Design review of a minibinder against an HD domain-containing protein

The target was an HD domain-containing protein from Bacillales, or possibly a single domain of it.

Target sequence: MFPDEEAMDDIIYVASVFHDVTKGIEPYQETGSVLVKSLLKDECSQEQLEFISDIIALHNIRNHEELPYYIKLVQDADMLDHFGTMEIWMKFLNSAHGEEHVLEAVQFWESEEYNSYLKKSRGQLNYDRSKSIFDAKLKFEQQFQERFKAECNGEVDFN

The site was mostly helical and mixed hydrophobic surfaces with acidic side chains. The starting binder had 63 residues and met it with three helices.

Starting binder: MSSPLVKKAREKFKEVMKILVELAKEDDDEDAKKYVRYLFINLIKFDIGTHQMISIYRYLLYN

Predicted structure:
């Protein structure tokens, strides 16, 4: 069998590894793009490095400009990775850092802020296939959220 | 097996994250403390998040 990854697969993988590396040093898509050029200049071709850095620089840019397909795919993949089981895990991790009571997660999921975040996120997806994945991930989240709330209220038996 | 580029990139990411954590800890203000938390979350998420992101990307590309 030929190698498991095409040249583009490696580029997307590396960009995914570094896409948030400088989060907190704003604007992080730009600082991350610069950092990766320095870190990897001797580890790949200049052509590969330009692809990697461009993906990082544009991965979170929502504008009217036409973007290459692989950047639009990365944008959707990055967005989608914030939902489903990852949303649940990240919510509890962020709650722990914010010293929030467990029931505040339930209040957040029922909040207008969260509902607006869901609508905005879905609307920003580039492809209908991405929106279908979003809906499936959100259906699981809602099932979890309903069960979590019920257990917090003392319910024990679920068929 | 992972390509040499992928393997080296993962190594350099971990090295950079360690350096950024140490640099952020040298500053004692509230913004530096928030930055250390971002770095910690990024390091914890990086491996699982990368695999999931790539899986989604490939699914979207080929389906």
């Amino acid at each position: 069998m030929f190698p498991d990854e095409e040249a583009m697969d490696d580029i997307i993988y590396v960009a995914s590894v570094f896409h948030d590396v400088t989060k907190g040093i704003e604007p992080y898509q730009e600082t991350g793009s610069v950092l990766v050029k320095s870190l990897l200049k001797d580890e790949c071709s200049q052509e590969q490095l330009e692809f990697i850095s461009d993906i990082i620089a544009l991965h979170n840019i929502r504008n009217h400009e036409e973007l290459p397909y692989y950047i639009k795919l990365v944008q959707d993949a990055d967005m989608l990775d914030h939902f489903g089981t990852m949303e649940i895990w990240m919510k509890f991790l962020n709650s722990a850092h914010g010293e929030e009571h467990v029931l505040e997660a339930v209040q957040f999921w029922e909040s207008e802020e969260y509902n607006s975040y869901l609508k905005k996120s879905r609307g920003q997806l580039n492809y209908d296939r991405s929106k279908s994945i979003f809906d499936a991930k959100l259906k699981f989240e809602q099932q979890f959220q309903e069960r979590f709330k019920a257990e917090c209220n003392g319910e024990v038996d679920f068929n | 097996m992972s390509s040499p580029l992928v393997k080296k990139a993962r190594e350099k990411f971990k090295e950079v994250m360690k350096i950024l954590v140490e640099l952020a800890k040298e500053d004692d203000d509230e913004d530096a403390k928030k930055y250390v938390r971002y770095l910690f979350i990024n390091l914890i998420k990086f491996d699982i998040g990368t695999h999931q992101m790539i899986s989604i990307y490939r699914y979207l590309l080929y389906n």

All structures and changes in binding reported here were predicted, and none was measured. Each trial applied several edits to the best binder so far, called the template, so reasons offered for individual edits are inferences.

Trial 1 was K12R+I56N+L61W. Binder K12 had rested against target L39 and E43, I56 against target A77, L80 and D81, and L61 against target Y69 and L73. The predicted effect on binding was strongly negative, and the template stood. The variant could not be placed reliably, leaving its contacts unknown. A polar asparagine probably suited the largely hydrophobic patch at position 56 poorly, though either of the larger side chains could also have interfered.

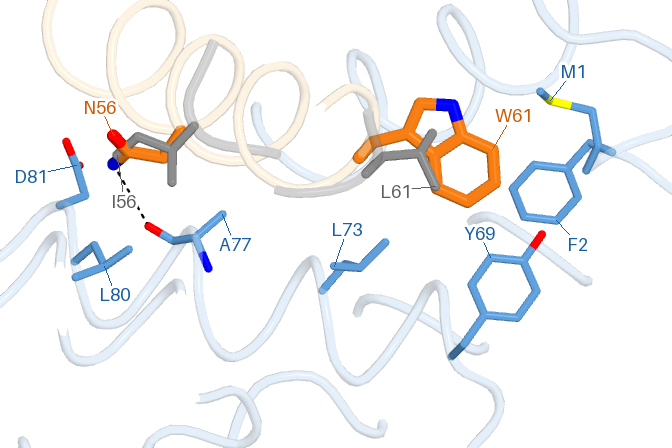
L61W and I56N, with old side chains gray, new ones orange, and target residues including Y69, L73, A77 and L80 blue. Each close-up shows one of several predicted models, with close polar atoms joined by dashes; the text goes by what most predictions agree on, which may be fewer bonds.

Trial 2 was R10Q+F40W+N42D. Binder R10 had hydrogen-bonded to target Y13, F40 had touched target H97, and N42 had bonded to the backbone of target D20. With these edits in place, predicted binding fell, and they were dropped. Q10 kept its bond, W40 found no lasting contact, and D42 put a negative charge beside target D20. Repulsion was a likely cause, despite a new salt bridge from binder K45 to that same aspartate.

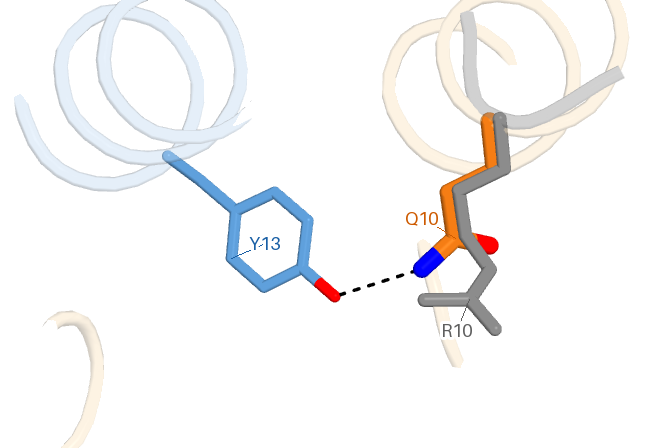
R10Q beside target Y13.

Trial 3 was M1R+N42L+K45R. Binder M1 had no regular partner, N42 had its bond to target D20, and K45 had only grazed the target around D81 and W89. The edited binder was predicted to stick about as well as the template, which was retained. R1 stayed free, L42 packed against target D20 without a hydrogen bond, and R45 paired with target D81 and leaned on W89. Binder Q52 lost its bond to target D81, so gains and losses may have cancelled.

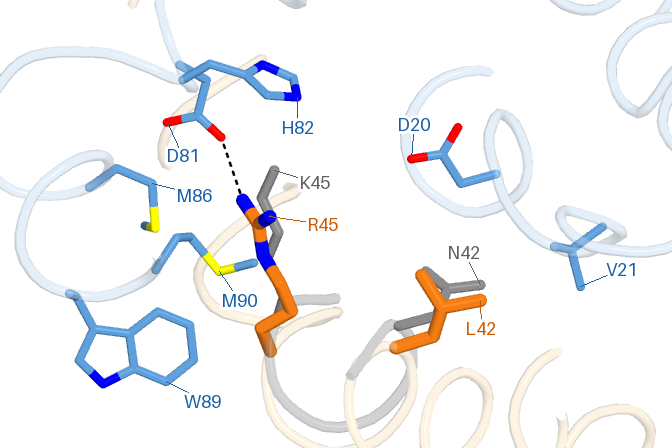
K45R and N42L near target D20, D81 and W89.

Trial 4 was V6S+Y35F+R37Y. Binder V6 had touched target D10 and Y13, Y35 had covered the target loop from K23 to I25, and R37 had lain against target H97. Once the binder acquired these edits, the complex was predicted to be more stable, and the variant became the template. S6 still touched target Y13, and F35 covered the loop without a hydroxyl. Y37 kept target H97 and added hydrogen bonds to target N94 and the L93 backbone. A ring that could both pack and present a hydroxyl was the most plausible source of the gain.

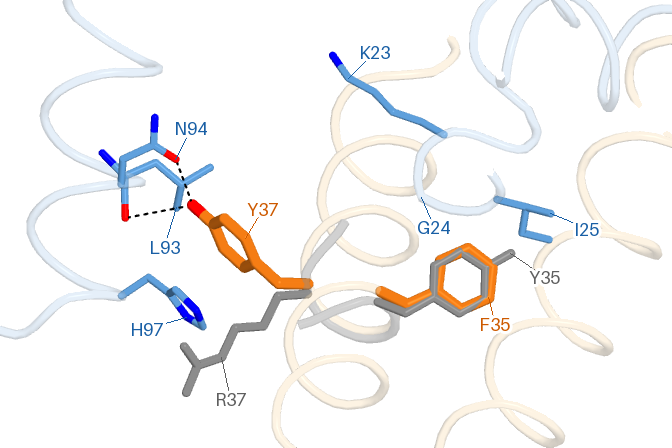
Y35F and R37Y with target K23, G24, I25, L93, N94 and H97.

Trial 5 was R10K+D31E+N42Q. Binder R10 had bonded to target Y13, D31 had no steady partner, and N42 had packed against target D20 and bonded to its backbone. Predicted affinity improved over the template, and all three edits were carried forward. K10 kept only the packing on target Y13, E31 remained uninvolved, and Q42 reproduced the asparagine's contacts. The longer amide may have reached the backbone more comfortably, but the contacts did not clearly explain the gain.

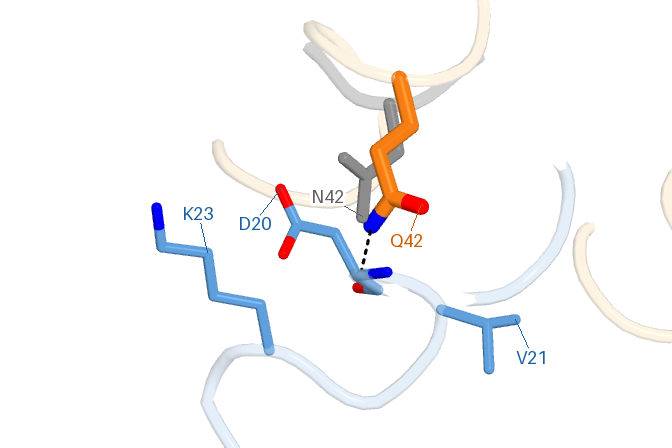
N42Q beside target D20, V21 and K23.

Trial 6 was K10N+Y38R+L61K. Binder K10 had touched target Y13, Y38 had lain on target K23 and G24, and L61 on target Y69 and L73. The predicted outcome was a large loss of affinity, and nothing was kept. N10 bonded to target Y13, and K61 formed salt bridges with target E5 and D9. However, R38 held only target G24, and binder F35 came off the loop entirely. Losing aromatic cover there may have outweighed the new polar contacts.

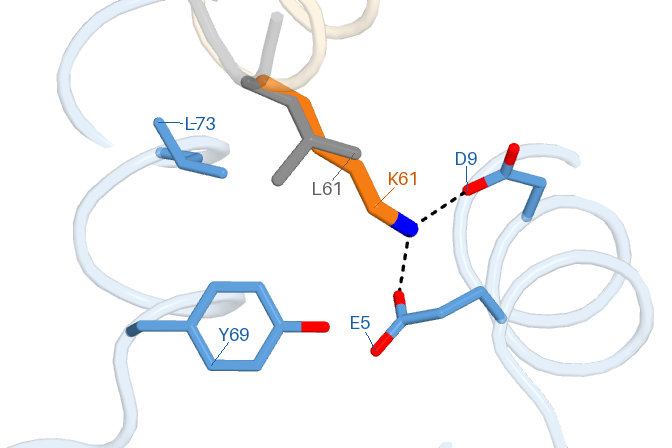
L61K among target E5, D9, Y69 and L73.

Trial 7 was S3P+M53L+L60V. Binder S3 had bonded to target D10, and M53 had reached target S16, H19, A77 and D78. L60 had sat among target L73, D76, R129, S130 and I133. The computed effect on binding was sharply negative, so the template remained. No trustworthy pose emerged. Proline lacks serine's hydroxyl, leucine branches where methionine is slender, and valine is shorter than leucine, so any of the edits might have spoiled the fit.

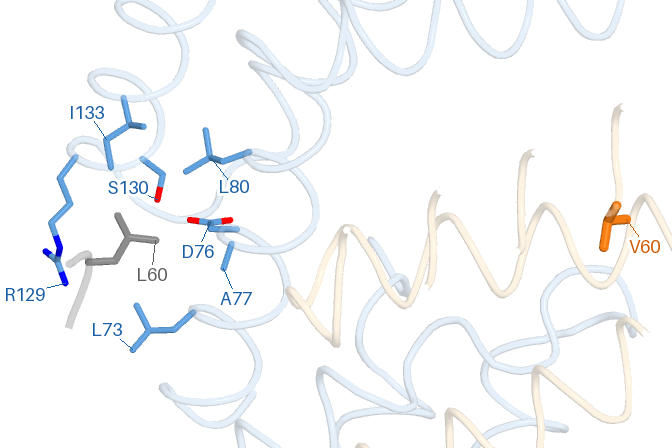
L60V laid onto the template's pose, near target L73, R129, S130 and I133.

Trial 8 was S6F+F46V+I54T. Binder S6 had bonded to target D10 and touched Y13, F46 had touched target V17, and I54 had packed against target I12 and Y13. With the edits in place, modelled binding fell steeply, and they were discarded. The binder shifted, with F6 on target Y13, V17 and F18, V46 on target V17 and F18, and T54 on target Y13 alone. Binder F13 lost target V17, suggesting that the new ring had displaced existing packing.

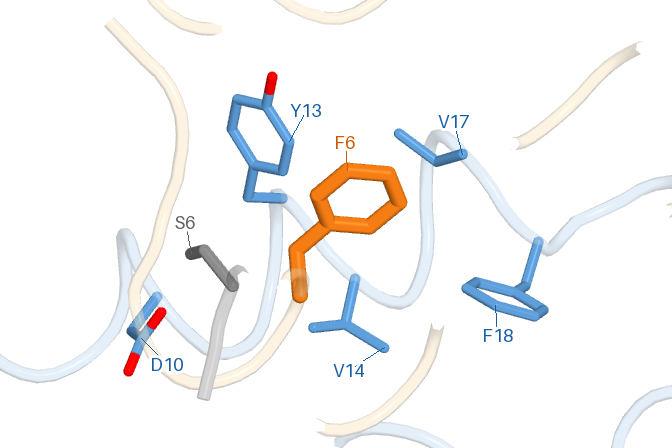
S6F with target D10, Y13, V17 and F18.

Trial 9 was K12D+L20M+K45R. Binder K12 had touched target L40, L20 had brushed target V21, and K45 had rested on target M86 and W89. This binder was predicted to stick far worse than the template and was set aside. D12 and M20 made only glancing contacts, R45 paired with target D81, and binder T50 lost target Y13, S16 and V17. K45R had appeared earlier without net harm, so suspicion fell more on D12, a short acid at a position that had neighboured target E43.

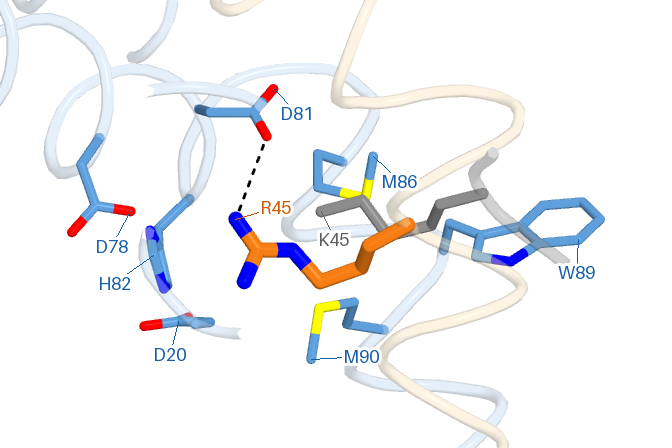
K45R near target D81, M86 and W89.

Trial 10 was K45V+Y59V+L60F. Binder K45 had lain on target M86 and W89, Y59 on target I133, and L60 in the pocket between target L73 and I133, its backbone bonded to target R129. With these substitutions the complex was expected to be much less stable, and the template was unchanged. V45 kept only target W89, V59 scarcely reached the target, and F60 lost both target I133 and the backbone bond. Uncovering that isoleucine probably loosened the end of the binder's third helix.

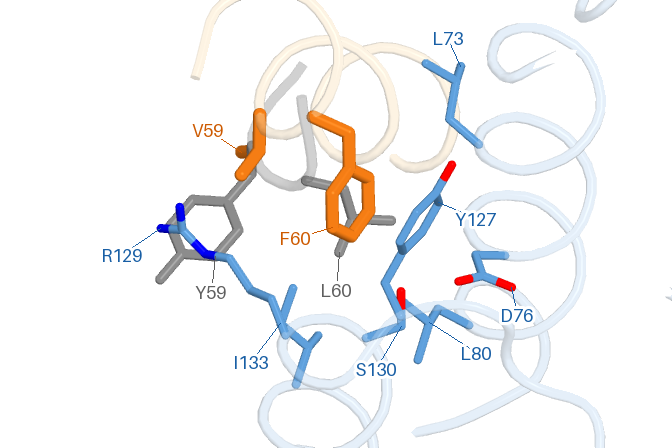
L60F and Y59V near target L73, R129, S130 and I133.

Trial 11 was V16A+F35L+F46W. Binder V16 had touched target L35 and L39, F35 the target loop from K23 to I25, and F46 target V17. Predicted affinity diminished relative to the template, which stayed. A16 lost target L35, the leucine at binder position 35 lost target K23, and W46 had no persistent contact. Thinner packing at all three places was a reasonable explanation.

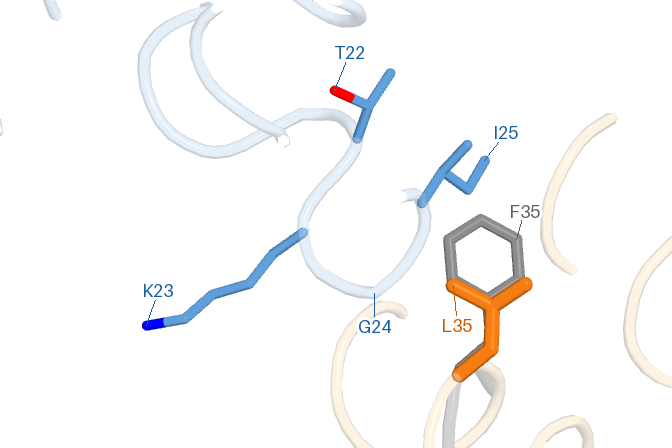
F35L against target T22, K23, G24 and I25.

Trial 12 was F35W+Q52N+L61K. Binder F35 had covered the same loop, Q52 had skimmed target D81 and M86, and L61 had touched target Y69 and L73. The predicted outcome was a gain of affinity, and this variant became the template. W35 lay on target G24 and I25, N52 bonded to target D81, and K61 paired with target E5 while still touching L73. Binder K45 also gained a salt bridge to target D81. A better match to the target's acids probably helped, and L61K now looked less likely to have caused the loss in trial 6.

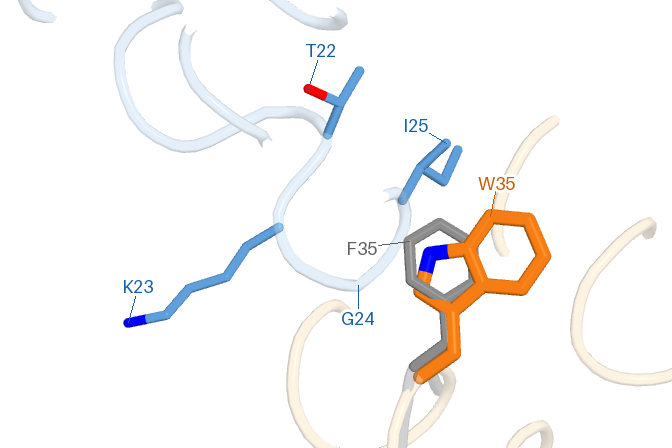
F35W alongside target T22, K23, G24 and I25.

Trial 13 was K8F+F13Y+Y62F. Binder K8 had touched target E43, F13 had packed against target V17, F18 and V21, and Y62 had bonded to target E5. The predicted effect on binding was roughly neutral, and the edits were not adopted. F8 added target L40, the tyrosine at binder position 13 kept the phenylalanine's partners, and F62 lost target E5. Extra packing may have balanced the missing hydrogen bond.

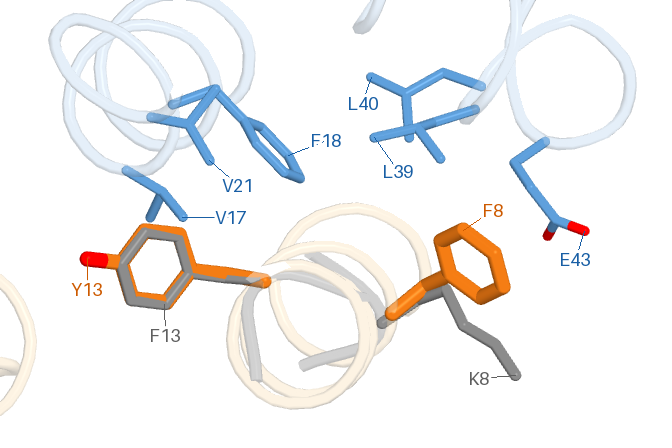
F13Y and K8F with target V17, F18, V21, L40 and E43.

Trial 14 was K45P+R58L+Y59K. Binder K45 had paired with target D81 and touched W89, R58 had grazed target D9, and Y59 had rested on target I133. With these edits in place, predicted binding dropped sharply, and the template held. P45 lost both partners, L58 remained marginal, and K59 hardly reached target I133. Besides removing a salt bridge, proline may have distorted the end of the binder's second helix.

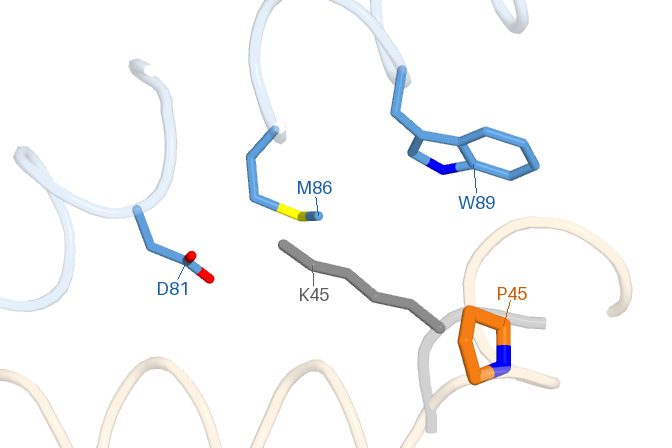
K45P near target D81, M86 and W89.

Trial 15 was Q42M+I44L+F46Y. Binder Q42 had bonded to the backbone of target D20 and V21, I44 had touched target W89 and L93, and F46 had just brushed target V17. The resulting binder was predicted to stick worse than the template and was not kept. L44 and Y46 matched their predecessors' contacts, whereas M42 packed against target D20 and V21 without hydrogen bonds. The missing amide was the likeliest cost.

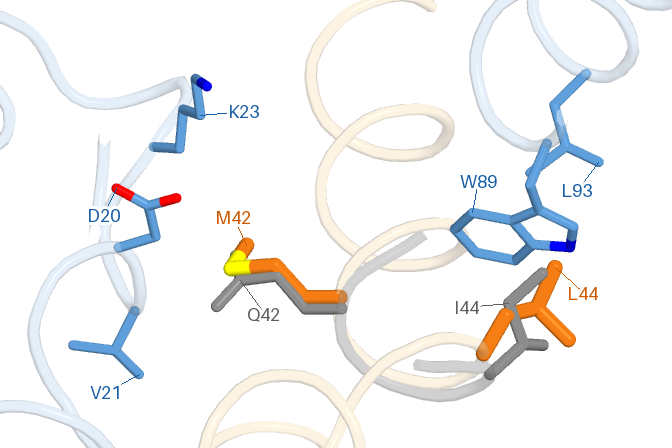
Q42M and I44L with target D20, V21, W89 and L93.

Trial 16 was S3R+L60E+N63Y. Binder S3 had bonded to target D10, L60 had filled the pocket of target L73, R129, S130 and I133, and N63 had lightly touched target R129. Given these edits, the modelled complex was far less stable, and they were rejected. No dependable placement was available to inspect. Putting a carboxylate into a pocket that had accommodated leucine was probably the main penalty.

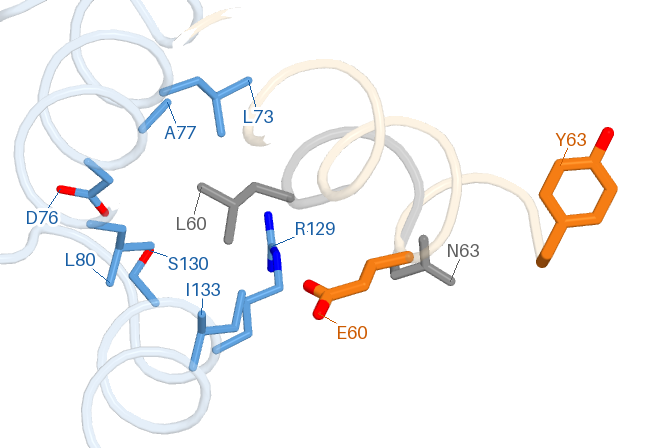
L60E and N63Y laid onto the template's pose, near target L73, R129 and I133.

Trial 17 was K12R+I56Q+K61S. Binder K12 had lain along target L39, L40 and E43, I56 on target A77, L80 and D81, and K61 had paired with target E5. Predicted affinity was greatly diminished, leaving the template in place. The pose was too uncertain to give contacts. As in trial 1, a polar amide at position 56 was a plausible cause, but K12R accompanied it both times, and serine could not have kept the salt bridge.

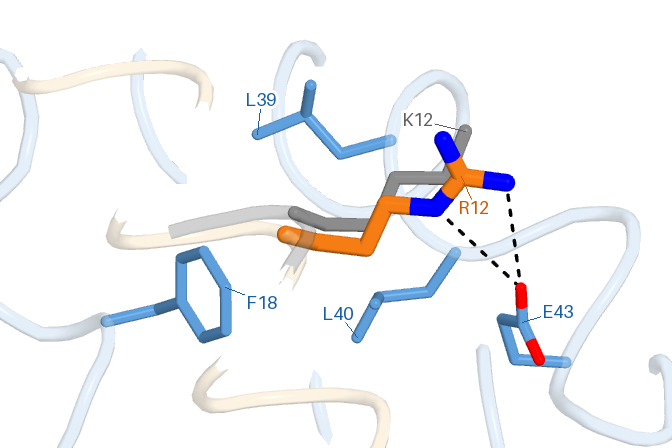
K12R near target F18, L39, L40 and E43.

Trial 18 was L5F+Q42E+G49P. Binder L5 had touched target V14, E43 and C44, Q42 had bonded to the backbone of target D20 and V21, and G49 had grazed target D81. The predicted outcome was a heavy loss of affinity, and the edits were dropped. F5 added target I52, P49 made no steady contact, and E42 brought like charge close to target D20. Repulsion there would fit trial 2, though proline may also have disturbed the third helix.

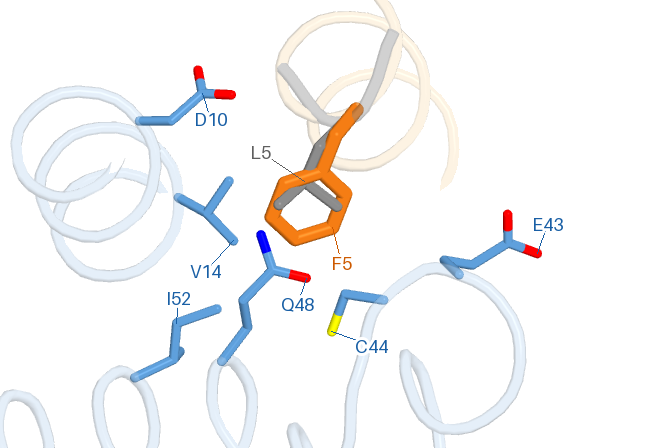
L5F among target V14, E43, C44 and I52.

The best design overall came from trial 12 and carried V6S+R10K+D31E+Y35W+R37Y+N42Q+Q52N+L61K relative to the start. It was predicted to bind far better than the starting binder, with a confidently modelled interface.

Final binder: MSSPLSKKAKEKFKEVMKILVELAKEDDDEEAKKWVYYLFIQLIKFDIGTHNMISIYRYLKYN

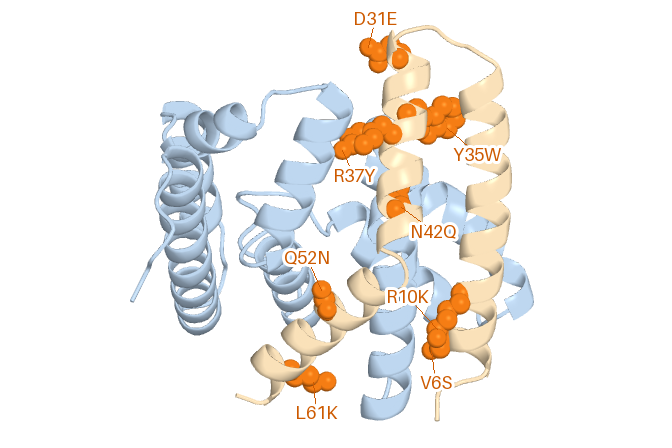
The whole final complex, with the target pale blue, the binder pale orange and side chains that differ from the start as orange spheres.

Taken together, the predictions favored hydrophobic packing supported by well-placed polar groups. On the binder's first helix, L5, F13 and V16 covered the target from V14 to V21 and from L35 to C44, and a small residue suited position 6. On the third helix, M53, I54, I56, Y57, Y59 and L60 carried the packing. Every trial that replaced I56 or L60 fared far worse, although neither was edited alone.

On the second helix, the predictions favored aromatics at binder positions 35 and 38 over the target loop around G24, tyrosine at 37 toward target L93 and N94, and glutamine at 42 for the backbone of target D20 and V21. Target D81 was best served by binder K45 and N52, and target E5 by binder K61 and Y62. The choices to avoid, each inferred from combined edits, were an acid at binder position 42, replacement of K12, a bulky ring at 6, polar side chains at 56 or 60, a differently shaped hydrophobe at 60, and proline at 45 or 49.